The target was the HalOD1 output domain-containing protein from Halegenticoccus soli.

Target sequence: MNSHTQSGIHLEYDTTTDTYQTFFDPADNISLSSLVVLATAEVIGADLQTVCQIPLAGFITSEALNALFATPPTDNDTAAHVTFQYLSCEVMIQGDGHIIITPPVKSN

Starting minibinder sequence: SNNRDLLLELLGVTEEEFKEFFRIYIKRLQKENKIDMSEIAIDRLYNWFMKKLKTEEPLPEEEFIEKYRELLEDVKEIVQEARRRRRSQ

This is the structural model for those sequences.
């Protein structure tokens, strides 16, 4: 399993699910939205200078995404989760900090 | 005087009513496959949005309407539909 990227984030490929996974810790110096951008760009091989903000829906922006997970989970349920499309990937963010990126299906 | 009060005035709703209509709006976005959010995530988004509107610098009405055009149009439709349903039983 590849666990290193050129952006320096820890991104792992899960061969069972064909997904890429990383982890967001709210105590880290990187914001959630920045981590999602970096990780997704790495998954598809996009140039970081050409990627744009995460457009969730209308007024719902990267600022909204960061706010949704700003506090550590304090309840015992599966907590907040959000799934959206970004750079043709499906991105799922779970309240415990897991980020799962499913790339588009490609025939090679 | 703040953007939250302007939003509520433009929609003709109380803050309590807007909370319900906001949830319906997000569920509409989910049906369109734009996002999928847990109920906890929707509640957090609502609280963040209302706080943002209350604390951000007030906009002139025309600028506010342009910035939130899609939200205002969609929620107005939801409000009107909900009020018709209550009257028609």
């Amino acid at each position: 399993m590849n666990s290193h990227t050129q952006s320096g984030i820890h991104l792992e490929y899960d061969t069972t699910t064909d997904t890429y996974q990383t982890f967001f810790d709210p105590a880290d110096n990187i914001s959630l939205s920045s981590l999602v951008v970096l990780a997704t760009a790495e998954v598809i091989g996009a140039d970081l200078q050409t990627v744009c903000q995460i457009p969730l829906a209308g007024f719902i922006t990267s600022e909204a995404l960061n706010a949704l997970f700003a506090t550590p989970p304090t309840d015992n349920d599966t907590a907040a989760h959000v799934t959206f499309q970004y750079l043709s990937c499906e991105v799922m963010i779970q309240g415990d900090g897991h980020i799962i990126i499913t790339p588009p299906v490609k025939s090679n | 005087s703040n953007n939250r009060d302007l939003l509520l005035e433009l929609l003709g709703v109380t803050e309590e009513e807007f909370k319900e209509f906001f949830r319906i709006y997000i569920k509409r976005l989910q049906k369109e496959n734009k996002i999928d959010m847990s109920e906890i995530a929707i509640d957090r988004l609502y609280n963040w949005f209302m706080k943002k509107l209350k604390t951000e610098e007030p906009l002139p009405e025309e600028e506010f309407i342009e910035k939130y055009r899609e939200l205002l149009e969609d929620v107005k439709e939801i409000v009107q539909e909900a009020r018709r349903r209550r009257r028609s039983q």

All structures and binding effects described here were predicted by computation, not measured.

For this binder, L45→E was predicted to hinder binding severely. L45, in the binder's third helix, had rested against the target's I60, and the glutamate variant yielded no reliable complex. Burying a charge against a hydrophobic surface is costly, which probably explains the loss.

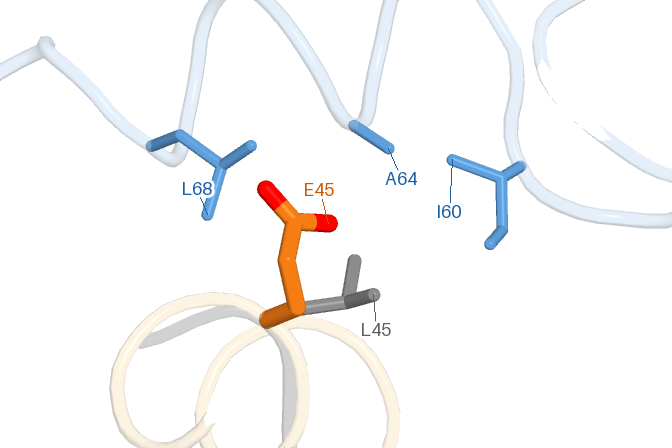
L45→E, overlaid on the parent's pose near target I60, A64 and L68, with the old side chain gray, the new one orange and target residues blue. Dashes in these pictures mark polar contacts in a single prediction; the text goes by what most predictions agree on, which may be fewer bonds.

For Y68→I, the model expected binding to fall sharply. Y68, in the binder's fourth helix, had been one of several side chains around the target's F59. With isoleucine there, the binder could not be placed with confidence. The shorter side chain may have failed to replace the ring's support for that cluster.

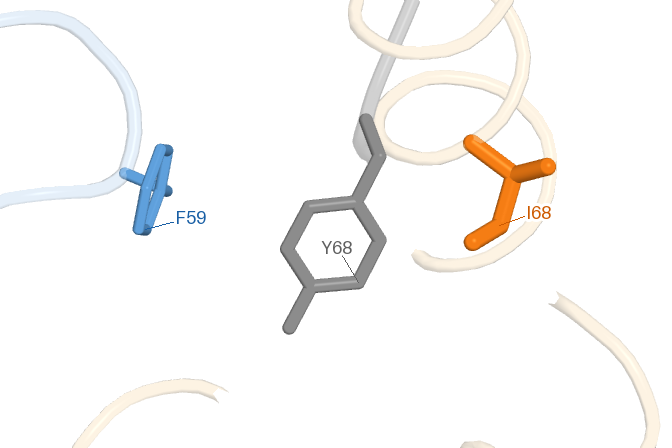
Y68→I, overlaid on the parent's pose beside target F59.

D36→P was a predicted regression from the parent sequence. This binder loop position kept its backbone hydrogen bond to the target's T83, and proline added contact with that residue. Elsewhere, the binder gained contacts with target A57 and F84, but its L45 shifted from target I60 to F59 and its Y68 lost F59. The rigid proline may have disturbed the fit beyond the loop.

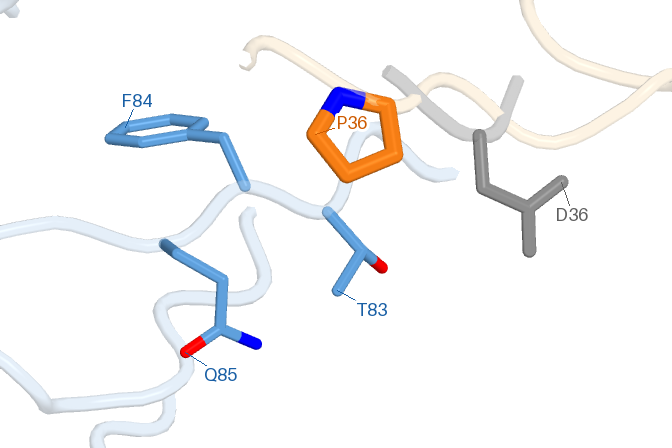
D36→P beside target T83, F84 and Q85.

Predicted affinity following W48→F was maintained. In the binder's third helix, phenylalanine covered the same target helix residues as tryptophan: E63, A64 and A67. A single aromatic ring appeared sufficient.

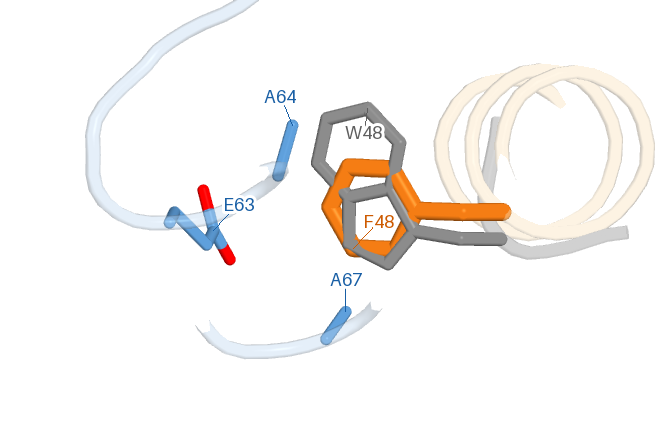
W48→F with target E63, A64 and A67.

E9→S left the binder neither more nor less potent at binding in the prediction. Neither side chain at this position in the binder's first helix made lasting contact with the target, so there was little at stake for the interface.

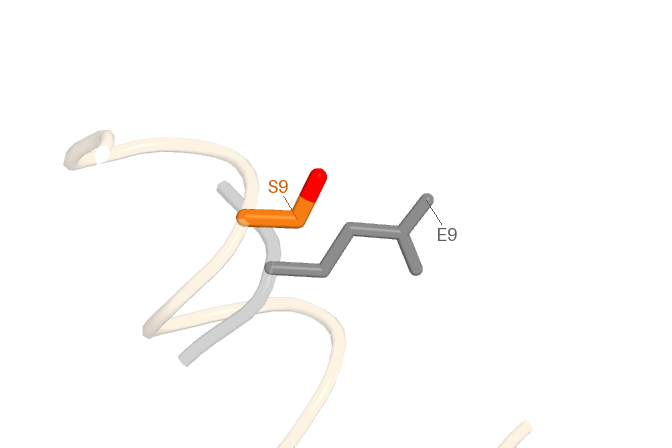
E9→S, with no target residue close enough to draw.

For this binder, R44→K was modelled as binding-neutral. Lysine, in the third helix, preserved arginine's contact with the target's L68 and the hydrogen bond to its backbone. It also formed a salt bridge with target D77. Exposed charge pairs compete with water and often contribute little, which may be why this one brought no gain.

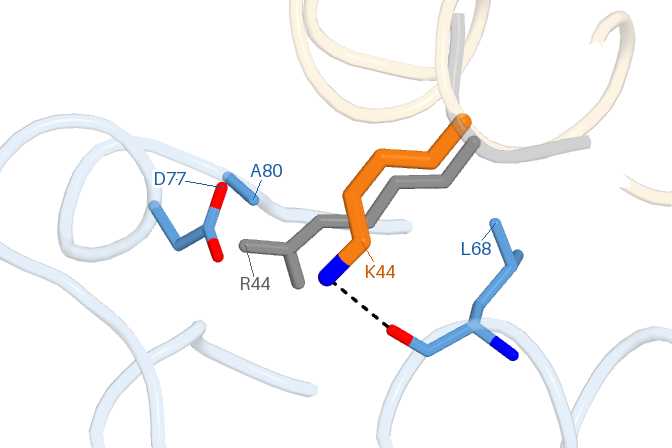
R44→K near target L68, D77 and A80.

For W48→L, the model expected a steep fall in binding. Tryptophan had spanned the target's E63, A64 and A67, whereas leucine gave no dependable bound structure. Since phenylalanine had been tolerated, this patch seemed to need a broad, flat side chain, and hydrophobicity alone was not enough.

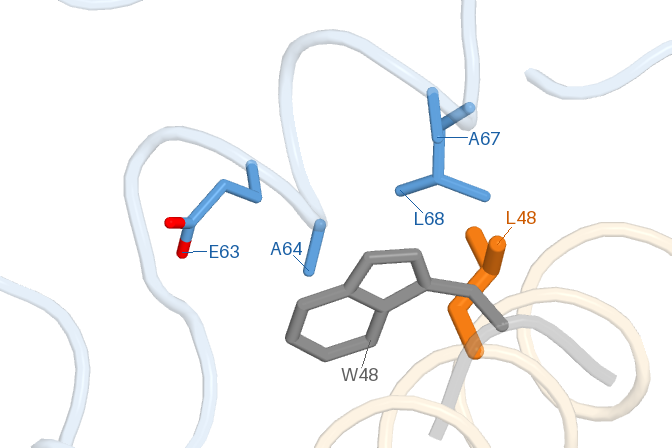
W48→L near target E63, A64, A67 and L68.

W48→Y brought no appreciable predicted change from the parent sequence. Tyrosine kept the target's A64 and A67 but lost E63. The binder's Y68 gave up target F59 while its I26 reached it, and new contacts formed with target A57 and H81. The result again suggested that an aromatic ring was what mattered at position 48.

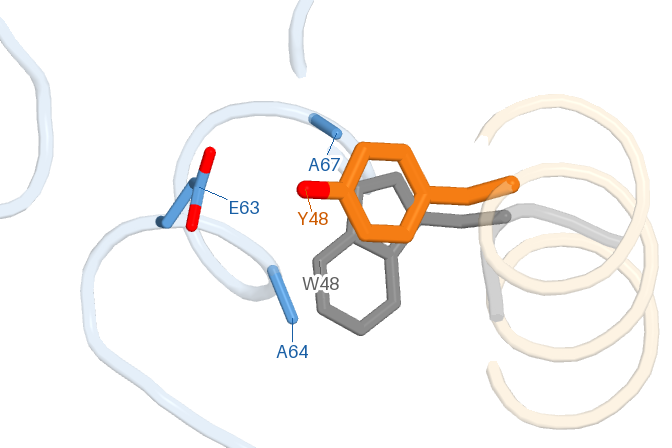
W48→Y with target E63, A64 and A67.

Computed affinity following L45→N decreased greatly. Leucine's contact with the target's I60 gave way to a complex too uncertain to interpret. Asparagine is uncharged and close to leucine in size, so polarity itself seemed unwelcome here.

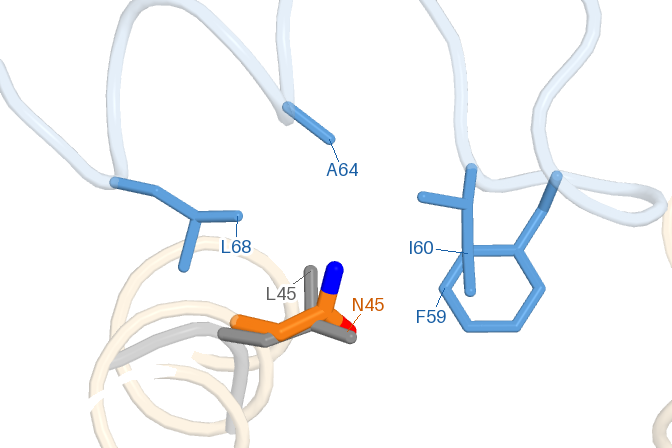
L45→N, overlaid on the parent's pose near target F59, I60, A64 and L68.

L45→W rendered the binder far less potent in predicted binding. Tryptophan touched the target's F59, A64 and L68 in place of I60. The binder's I35 picked up I60, and its Y68 lost F59. The large ring probably crowded the site. Together with the glutamate and asparagine variants, this pointed to a need for a nonpolar side chain of moderate size.

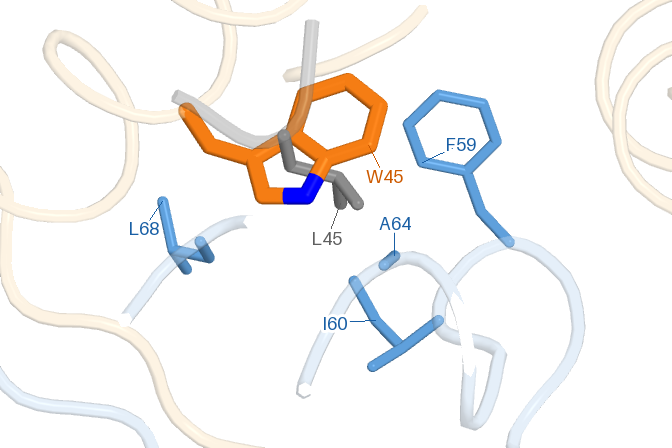
L45→W among target F59, I60, A64 and L68.

For this binder, F49→Q was predicted to help binding. Glutamine, in the third helix, still lay against the target's F59, as phenylalanine had. The binder's I26, L29 and I35 all gained contact with target I60, while its L45 lost it. Removing a bulky ring may have let the second helix and adjoining loop settle around I60. This variant became the parent sequence.

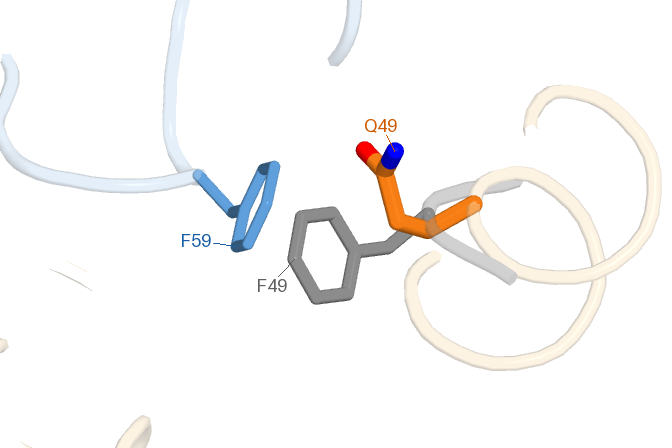
F49→Q beside target F59.

For K19→R, the model expected binding to hold. The mutation exchanged one positive side chain for another in the binder's second helix, and neither engaged the target consistently. The parent sequence kept its lysine.

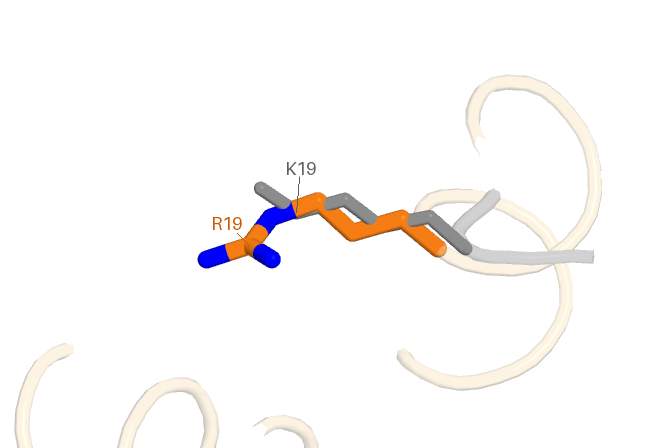
K19→R, with no target residue near enough to show.

I35→P was a major predicted regression from the parent sequence. The binder's I35 had reached from its loop to the target's I60, and with proline no trustworthy complex emerged. Proline probably both sacrificed that contact and constrained the backbone next to the binder's D36, which paired with target T83.

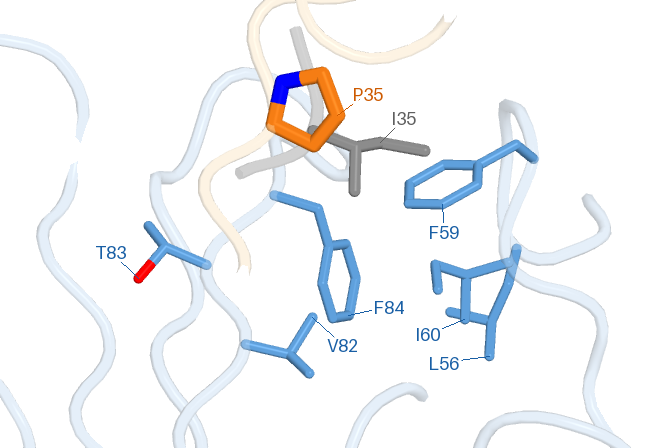
I35→P near target L56, F59, I60, V82, T83 and F84.

Predicted affinity following A41→L increased over that of the parent sequence. Alanine, in the binder's third helix, had only grazed the target's L68, H81 and V82. Leucine nestled against target F69, A80, H81 and V82, apparently filling space that a methyl group had left empty. The binder's L45 also gained target L68, although its M37 lost target I60 and its R44 lost the hydrogen bond to the target's L68 backbone. The mutation was carried forward alongside Q49.

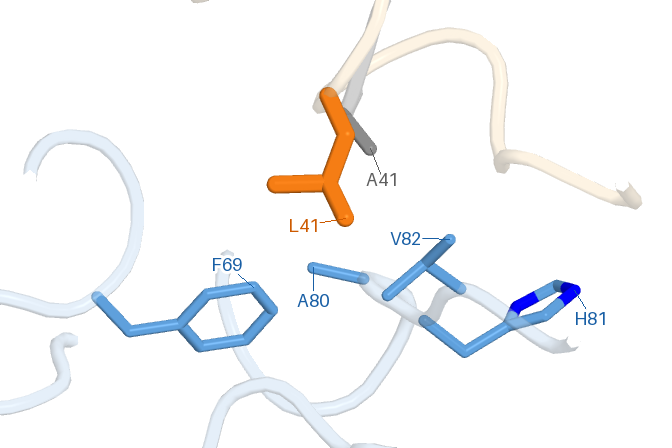
A41→L with target F69, A80, H81 and V82.

Q49→L rendered the binder less potent at binding, according to the model. Glutamine had touched the target's F59, but leucine found no stable partner on the target. The binder's I26 and I35 lost target I60, and the gains, L45 meeting target F59 and R44 recovering its hydrogen bond, evidently did not compensate. Making a residue more hydrophobic does not guarantee a better fit, even beside an aromatic ring.

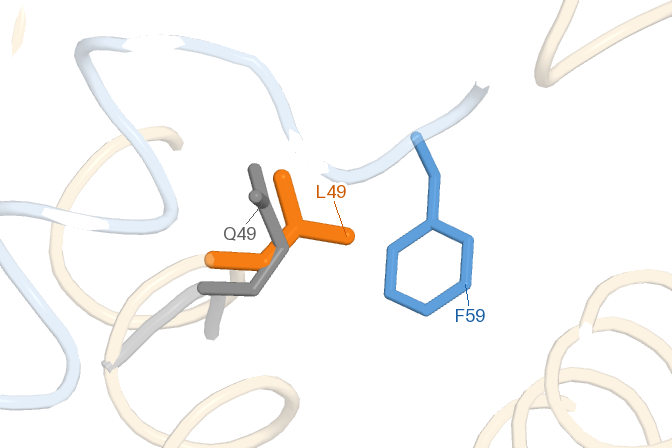
Q49→L beside target F59.

For this binder, L71→I was expected to help binding. Leucine, in the fourth helix, had contacted the target's F59, and isoleucine retained it while also reaching target G58. The two side chains differ only in where they branch, so the gain probably came from a closer match to the shape of this target loop. The mutation joined the parent sequence.

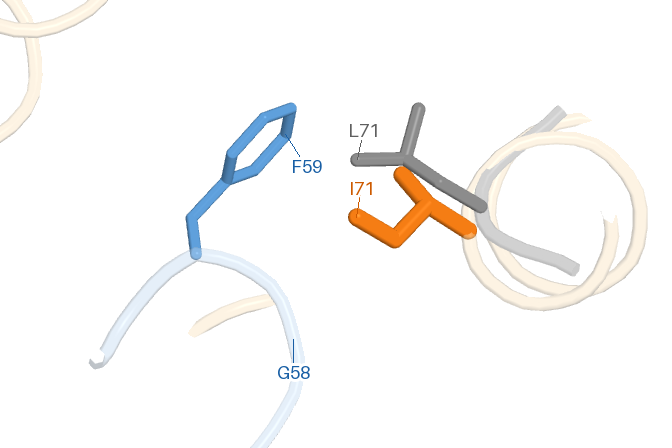
L71→I with target G58 and F59.

For Q49→F, which restored the starting residue, the model expected binding to fall substantially. Both side chains touched the target's F59. With phenylalanine, however, the binder's L29 lost target A57 and G58, and its I35 lost target I60. Its I26 gained target F59, its L41 met target V82 and its R44 regained the hydrogen bond, yet these were not enough. Both hydrophobic alternatives had fared worse than glutamine, which seemed to suit the neighboring contacts around target I60 better.

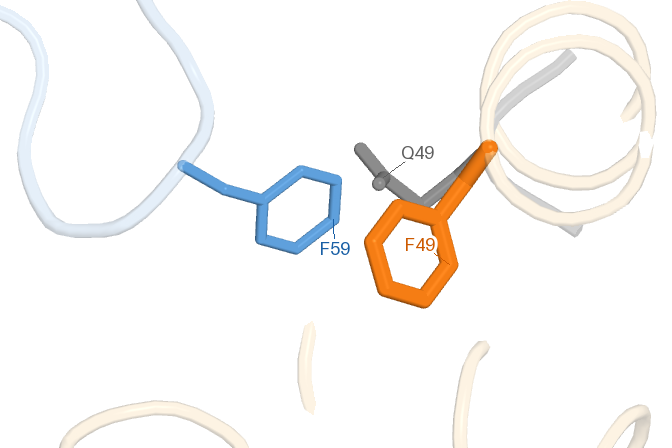
Q49→F beside target F59.

The best design overall carried A41→L, F49→Q and L71→I. It had a confidently modelled interface and was predicted to bind far better than the starting design.

Final sequence: SNNRDLLLELLGVTEEEFKEFFRIYIKRLQKENKIDMSEILIDRLYNWQMKKLKTEEPLPEEEFIEKYREILEDVKEIVQEARRRRRSQ

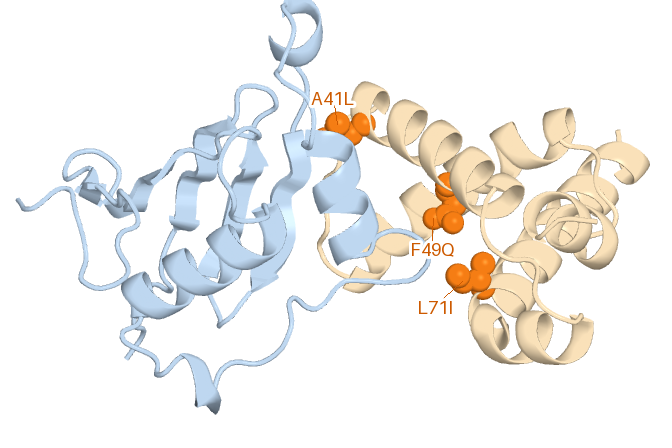
The final complex, with the target pale blue, the binder pale orange and the side chains that differ from the start as orange spheres.

The predictions favored a binder that enclosed the target's loop from A57 to I60. In the best design, binder F22, Y25, Q49 and I71 surrounded target F59, while binder I26, L29, I35 and M37 gathered around target I60. Glutamine was preferred to phenylalanine or leucine at binder position 49, and isoleucine to leucine at 71. Tyrosine was much better than isoleucine at binder position 68, even though it no longer contacted the target steadily in the final complex.

Along the binder's third helix, the predictions favored leucine at 41 against target F69, A80 and H81, leucine at 45 against target L68, and an aromatic ring at 48 across target E63, A64 and A67. Either arginine or lysine served at 44, near target D77. The binder's K52 formed a salt bridge with target E63, but was never varied. Binder D36 and S38 paired through their backbones with the target strand at T83 and H81.

The choices to avoid, on these predictions, were proline at binder positions 35 and 36, polar, charged or oversized side chains at 45, and leucine in place of the ring at 48. The mutations at binder positions 9 and 19, which lay outside the interface, made no appreciable difference.